Target, large ribosomal subunit protein bL21 from Bacteria (possibly one domain of it): MYAVIGLNGHQYIVTEGDSITVDSLDVEEGKKLEIKEVLSIFDEKGESVTVGAPYLTKASVVCDVVAHQKGDKIRITKFKRKNRYERTIGFRPQQTVLHIKKINA
Starting binder, a nanobody: QVQLQESGGGLVQPGGSLRLSCAASGSFSSFLYVGWYRQAPGKQRELVAAILSDGNTFYADSVKGRFTISRDNAKNTVYLQMNSLKPEDTAVYYCTALFLDLPRQYWGQGTQVTVSS

Numbering runs sequentially along each chain as shown. Structures and outcomes alike are computed, not measured: each effect comes from comparing the interface scores a structure prediction model gives to two designs. Whether any of these designs binds in reality is unknown.

The site on bL21 is a face of β-strands with a loop at its edge. Target residues Y2, V4, I13, L39, F42, V49 and V51 supply a largely greasy surface, H10 and Q11 add polar groups, and the loop from D43 to E47 carries charge. On the starting binder, L32 and Y33 (CDR1), L52 and F58 (CDR2) and L98 and P103 (CDR3) pack on the greasy part. D54 and N56 H-bond to the backbone of target Q11, and D54 also H-bonds to target H10. Framework residues Y37, Q44, R45, L47 and W107 cover the loop and the nearby Y2 and F42. The starting binder is the first incumbent; a replacement is carried forward only when it is predicted to improve on the incumbent.

Step 1 is D54N. The aspartate sits in CDR2, with H-bonds to H10 and to the backbone of Q11. Where this replacement is made, the binder's predicted affinity slips by a wide margin, and the incumbent stays. The model gives no dependable pose for N54, so its contacts can't be read. Asparagine is nearly the same size as aspartate but uncharged, so the loss of negative charge is the likely problem.

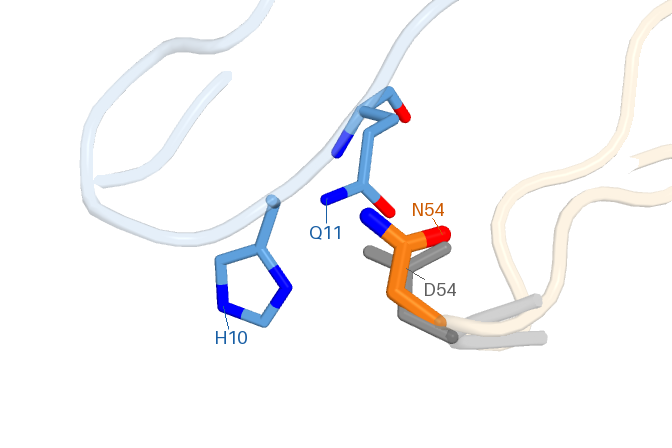
Close-up of D54N, laid onto the earlier design's pose, with target residues H10 and Q11. Dashes in these pictures mark polar contacts in a single prediction; the text follows the consensus of the predictions, so the two can differ.

Step 2 combines S53T, N56M and L98T. S53 only grazes Q11, N56 H-bonds to the Q11 backbone, and L98 in CDR3 packs on V49 and V51. The triple variant — drop; it is predicted to bind the target worse. M56 packs on Y12 in place of the H-bond, T98 makes only slight contact with V49 and V51, and D54 loses its H-bond to H10. A smaller, more polar side chain at 98 probably suits the two valines less well, though the three replacements can't be separated.

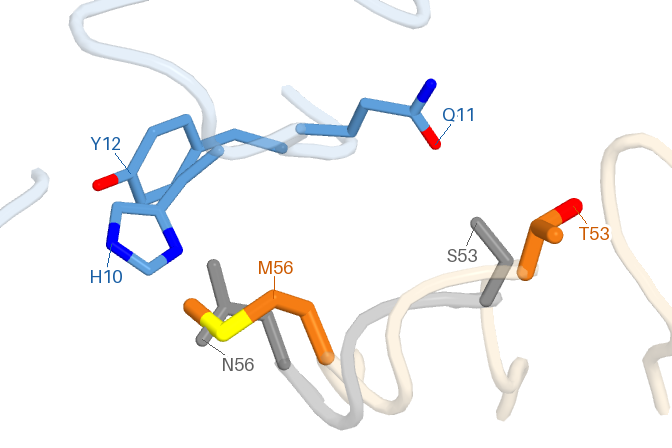
Close-up of N56M and S53T, with target residues H10, Q11 and Y12.

Step 3 combines A50S, L52I and N56L, all in CDR2. A50 lightly touches I13, L52 packs on Q11, Y12 and I13, and N56 holds the Q11 backbone. Here's my read on the trio: probably a large loss in predicted affinity, so the incumbent stays. No reliable pose emerges to show new contacts. N56L must give up a side-chain H-bond, which may be part of the cost.

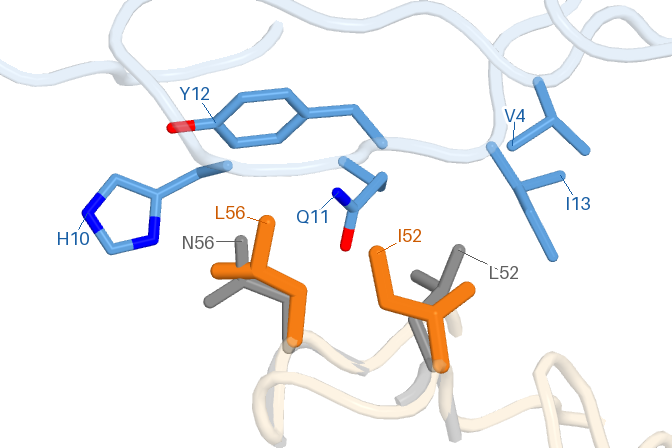
Close-up of L52I and N56L, laid onto the earlier design's pose, with target residues V4, H10, Q11, Y12 and I13.

Step 4 combines L32A, L52V and F58R. L32 packs on V4 and L39, L52 on Q11, Y12 and I13, and F58 on Y2 and I13. In our computational screen, this set is predicted to weaken binding severely, and it is set aside. R58 does gain a salt bridge with target D18 and still packs on Y2 and I13. But A32 now makes only slight contact with V4 and Q11, and V52 no longer packs on Y12. The likeliest reading is that the new salt bridge doesn't repay the greasy contact lost as two side chains shrink.

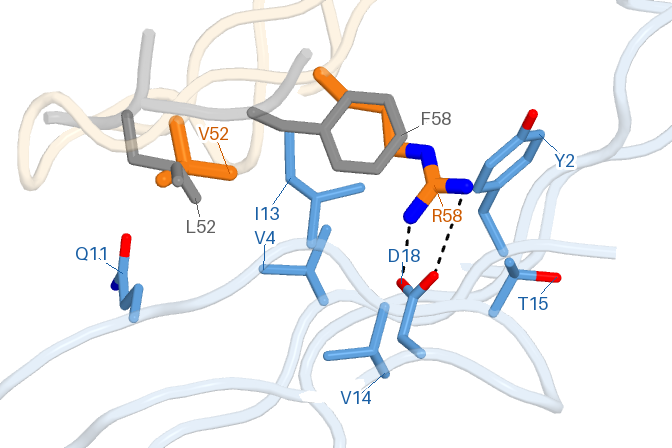
Close-up of F58R and L52V, with target residues Y2, V4, Q11, I13, V14, T15 and D18.

Step 5 combines L32Y, L52N and D54Q. The two leucines pack on the strands as before, and D54 makes its H-bonds to H10 and the Q11 backbone. Upon this change, the complex with the target is expected to form far less readily, and the incumbent holds. The pose is too uncertain to show what the new residues touch. L52N puts a polar side chain where a greasy one packed, and D54Q removes a charge; either could contribute.

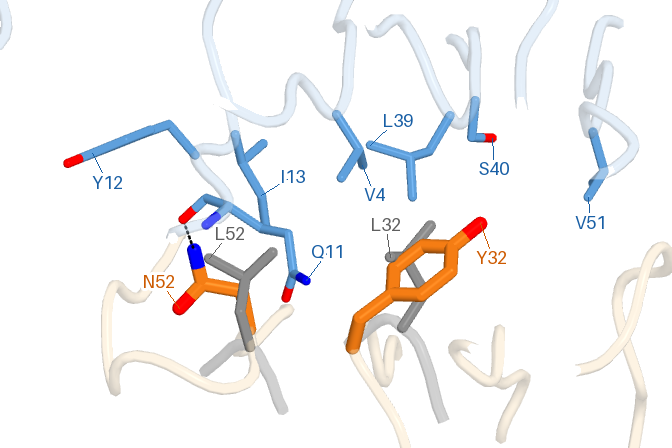
Close-up of L32Y and L52N, with target residues V4, Q11, Y12, I13, L39, S40 and V51.

Step 6 is Q105F. This CDR3 glutamine only brushes G46 and V49. Judged against the incumbent, the replacement is predicted to confer improved binding to the target, and Q105F becomes part of the new incumbent. F105 packs on F42, G46 and V49. The gain comes even though binder Y37 loses its H-bond to the D43 backbone and binder D61 now lies near target D18, a like charge. A large aromatic side chain probably suits this greasy spot better than a polar one.

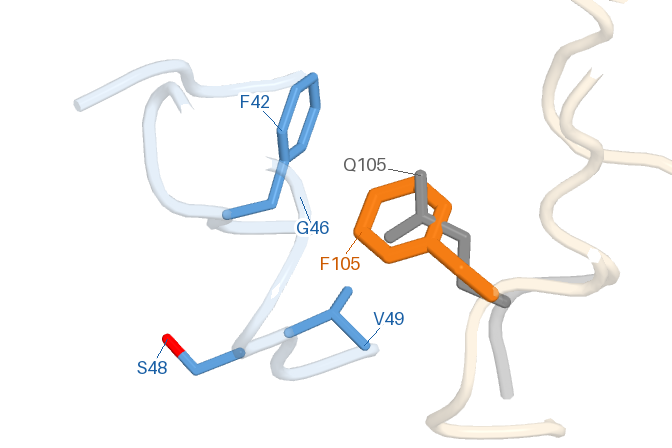
Close-up of Q105F, with target residues F42, G46, S48 and V49.

Step 7 is F105Y, at the same position, where the phenylalanine packs on F42, G46 and V49. Where it is made, the binder's modelled affinity slips, and F105 is kept. Y105 packs on the same three residues, while D54 loses its H-bond to H10. The two side chains differ by one hydroxyl, so its polarity is probably unwelcome here.

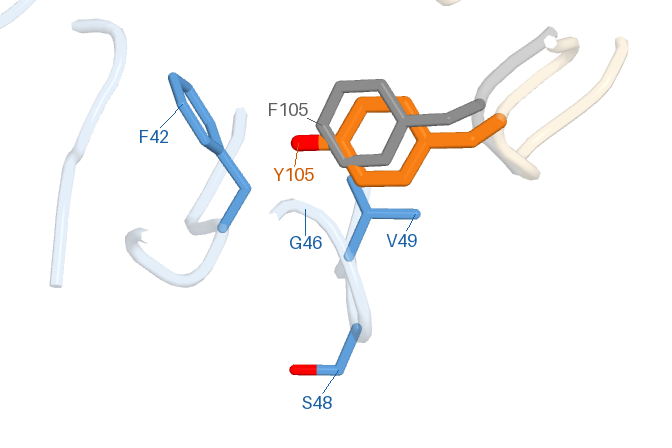
Close-up of F105Y, with target residues F42, G46, S48 and V49.

Step 8 combines F58L, L98I and P103H. F58 packs on Y2 and I13, L98 on V49 and V51, and P103 only skims those two valines. The triple variant — drop; it is predicted to bind the target far worse. Yet L58 and I98 keep their predecessors' partners, and H103 gains packing on V51 and an H-bond to its backbone. Elsewhere, L32 stops packing on V4, L47 stops packing on F42, and D54 loses H10. Those losses may matter, but the contacts don't fully explain so large a drop.

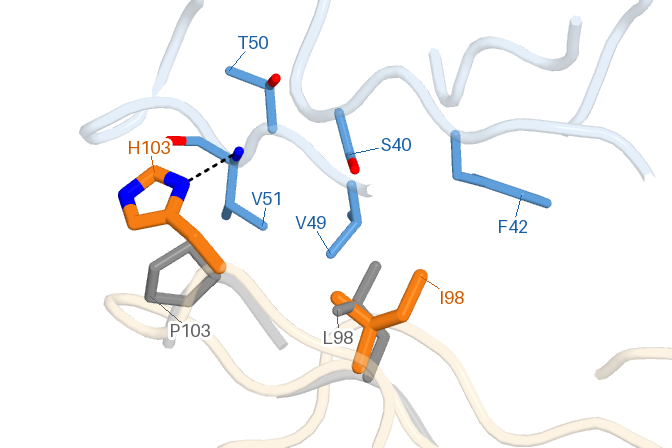
Close-up of L98I and P103H, with target residues S40, F42, V49, T50 and V51.

Step 9 combines L52M, L102F and R104F. L52 packs on Q11, Y12 and I13; in CDR3, L102 has slight contact with V51 and R104 with V49. Here's my read on this set: probably a loss in predicted affinity, so the incumbent stays. M52 keeps Q11 and I13 but not Y12, while F102 and F104 touch the target as lightly as the residues they replace. The two added aromatics appear to find nothing to pack against, so their bulk brings no visible return.

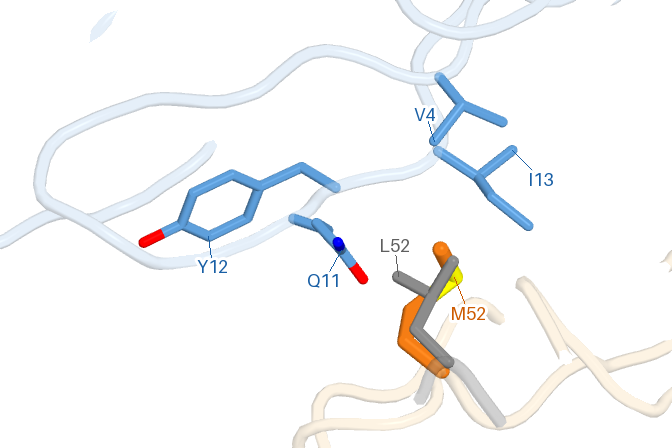
Close-up of L52M, with target residues V4, Q11, Y12 and I13.

Step 10 is F28I, in CDR1. F28 has no steady contact with the target. In our computational screen, the replacement is predicted to leave binding about the same, and F28 is retained. I28 has no steady contact either, which plausibly accounts for the small effect.

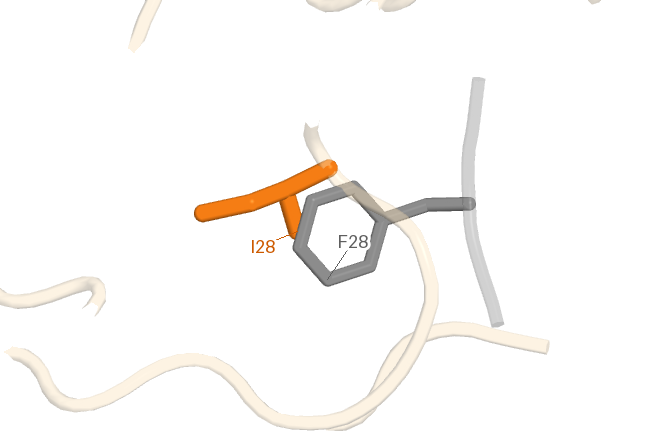
Close-up of F28I, with the old binder laid onto the new pose and no target residue near enough to draw.

Step 11 combines Y33F, F58H and P103K. Y33 packs on I13 and F42, F58 on Y2 and I13, and P103 has only slight contact with V49 and V51. Upon this change, the complex with the target is expected to form more readily, and all three replacements carry forward. F33 packs on V4 as well as I13 and F42. H58 gives up Y2 but H-bonds to the I13 backbone while still packing on I13, and K103 packs on V51. D54 loses its H-bond to H10 and keeps the one to the Q11 backbone. Removing the hydroxyl at 33 probably suits its greasy surroundings, but the gain belongs to the trio and can't be divided.

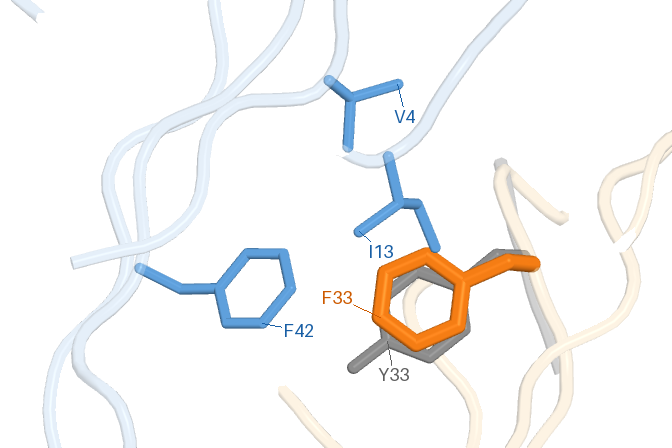
Close-up of Y33F, with target residues V4, I13 and F42.

Step 12 combines F33N, D54S and L98V. F33 packs on V4, I13 and F42, D54 holds the Q11 backbone, and L98 packs on V49. Judged against the incumbent, this set is predicted to confer greatly diminished binding, and it is rejected. N33 has only slight contact with I13, and V98 only slight contact with V4. S54 H-bonds to D18 instead of Q11, and S53 loses its own H-bond to Q11. A small polar side chain at 33 is probably a poor match for three greasy neighbors.

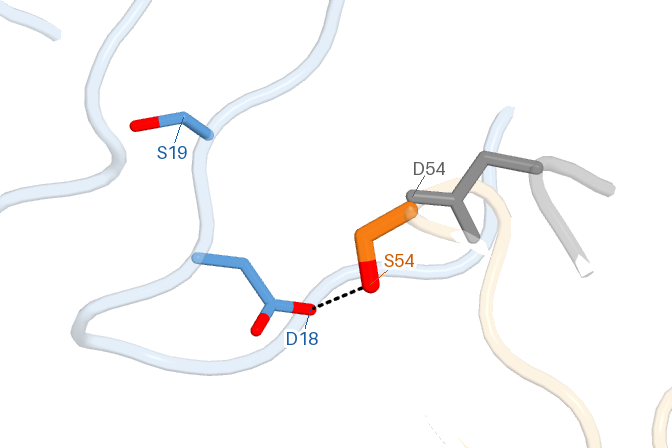
Close-up of D54S, with the old binder laid onto the new pose and target residues D18 and S19.

Step 13 combines S53R, H58L and F105I. S53 H-bonds to Q11, H58 packs on I13 and H-bonds to its backbone, and F105 packs on F42, G46 and V49. Where these are made, the binder's predicted affinity slips by a wide margin, and the incumbent stays. The binder also settles in a different pose: R53 lies lightly against K45 and G46, L58 lightly against V51, and I105 packs on V4 and Q11. Arginine near target K45 sets like charges close together, one plausible handicap of the new arrangement.

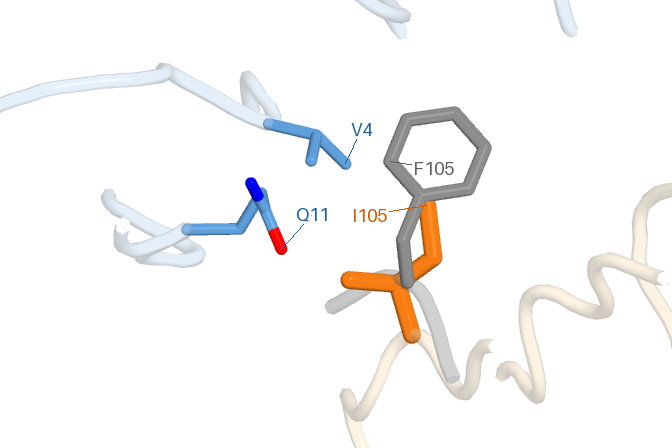
Close-up of F105I, with the old binder laid onto the new pose and target residues V4 and Q11.

Step 14 combines L100I, D101E and L102E, in CDR3. L100 only grazes V51, and the other two have no steady contact with the target. The triple variant — keeper; it is predicted to bind the target better, and it becomes the incumbent. The new residues touch no more than the old ones did, but their neighbor K103 gains an H-bond to the V51 backbone. That may be part of the benefit; the contacts explain little else.

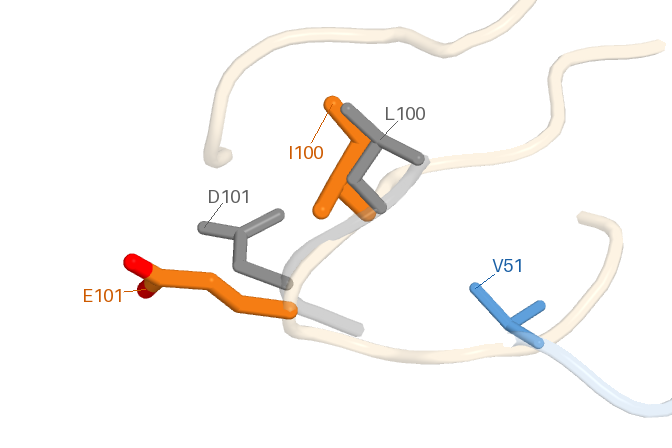
Close-up of L100I and D101E, with target residue V51.

Step 15 combines F33M, L52R and F105M. F33 packs on V4, I13 and F42, L52 on Q11, Y12 and I13, and F105 on F42, G46 and V49. Here's my read on the trio: probably a large loss in predicted affinity, so all three are dropped. No trustworthy pose is available to show new contacts. L52R places a charge where a greasy side chain packed, a likely contributor.

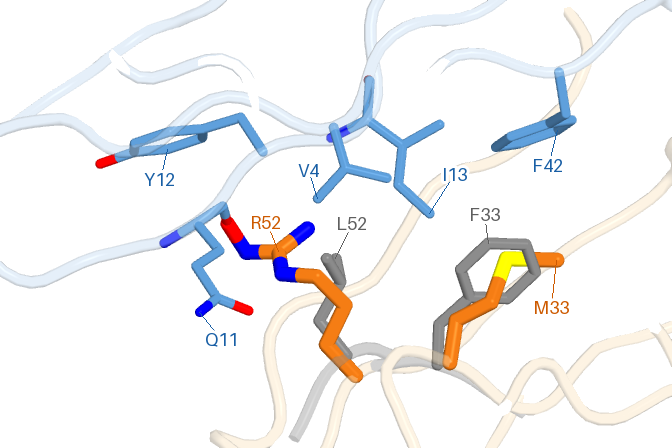
Close-up of L52R and F33M, with target residues V4, Q11, Y12, I13 and F42.

Step 16 is F33L, with the phenylalanine packing on V4, I13 and F42. In our computational screen, the replacement is predicted to leave binding about the same, and the incumbent keeps F33. L33 packs only on F42, and L47 lets go of F42, but L52 picks up V4. That exchange probably keeps the greasy contact roughly in balance.

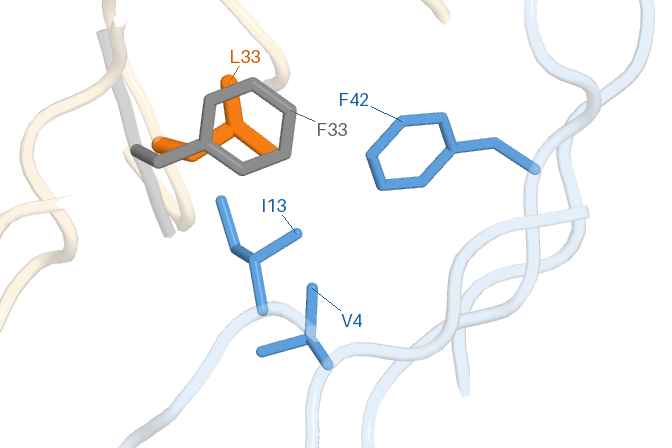
Close-up of F33L, with target residues V4, I13 and F42.

The overall best is therefore the design from step 14, which carries Q105F, Y33F, F58H, P103K, L100I, D101E and L102E. It is predicted to bind far better than the starting binder.

Final binder: QVQLQESGGGLVQPGGSLRLSCAASGSFSSFLFVGWYRQAPGKQRELVAAILSDGNTHYADSVKGRFTISRDNAKNTVYLQMNSLKPEDTAVYYCTALFIEEKRFYWGQGTQVTVSS

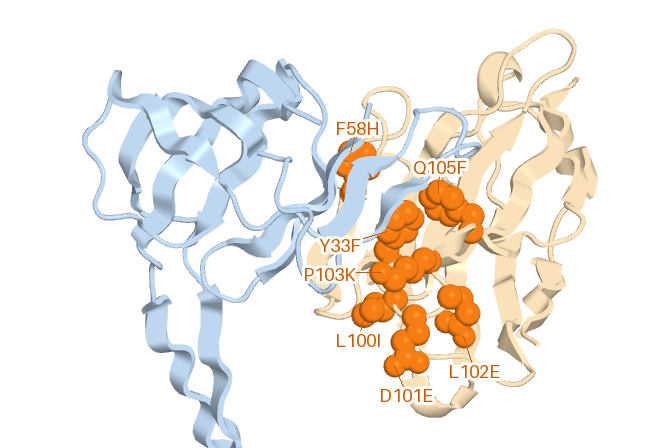
The whole final complex, target in pale blue and binder in pale orange, with the side chains that differ from the start as orange spheres.

What the predictions favor against this face of bL21 is greasy side chains over the strands and a few well-placed polar ones beside them. The clearest position is 105, where phenylalanine is preferred over both glutamine and tyrosine in single replacements; isoleucine and methionine appear only in sets that lose. Position 54 favors aspartate: asparagine alone costs a great deal, and glutamine and serine fall within losing sets. Position 33 accepts phenylalanine or leucine about equally, while asparagine and methionine there belong to losing sets.

Other lessons are less certain because the replacements came together. Leucine at 32, 52 and 98 packs on the strands, and every set that alters one of them is predicted to do worse, so keeping all three is the safer choice. The same holds for N56, with its H-bond to the Q11 backbone. Histidine at 58 and lysine at 103 arrive in a set that gains, and both reach backbone groups in the final design, at I13 and V51. The glutamates at 101 and 102 also come with a gain, without direct contacts to explain it. The framework residues over the D43 to E47 loop are never varied, so their worth is untested.

The main things to avoid are polar or charged side chains at 52, loss of the negative charge at 54, and a hydroxyl at 105. A new salt bridge or extra aromatic bulk is no safe substitute for a close fit: R58 gains the first, F102 and F104 supply the second, and the sets containing them are still predicted to lose.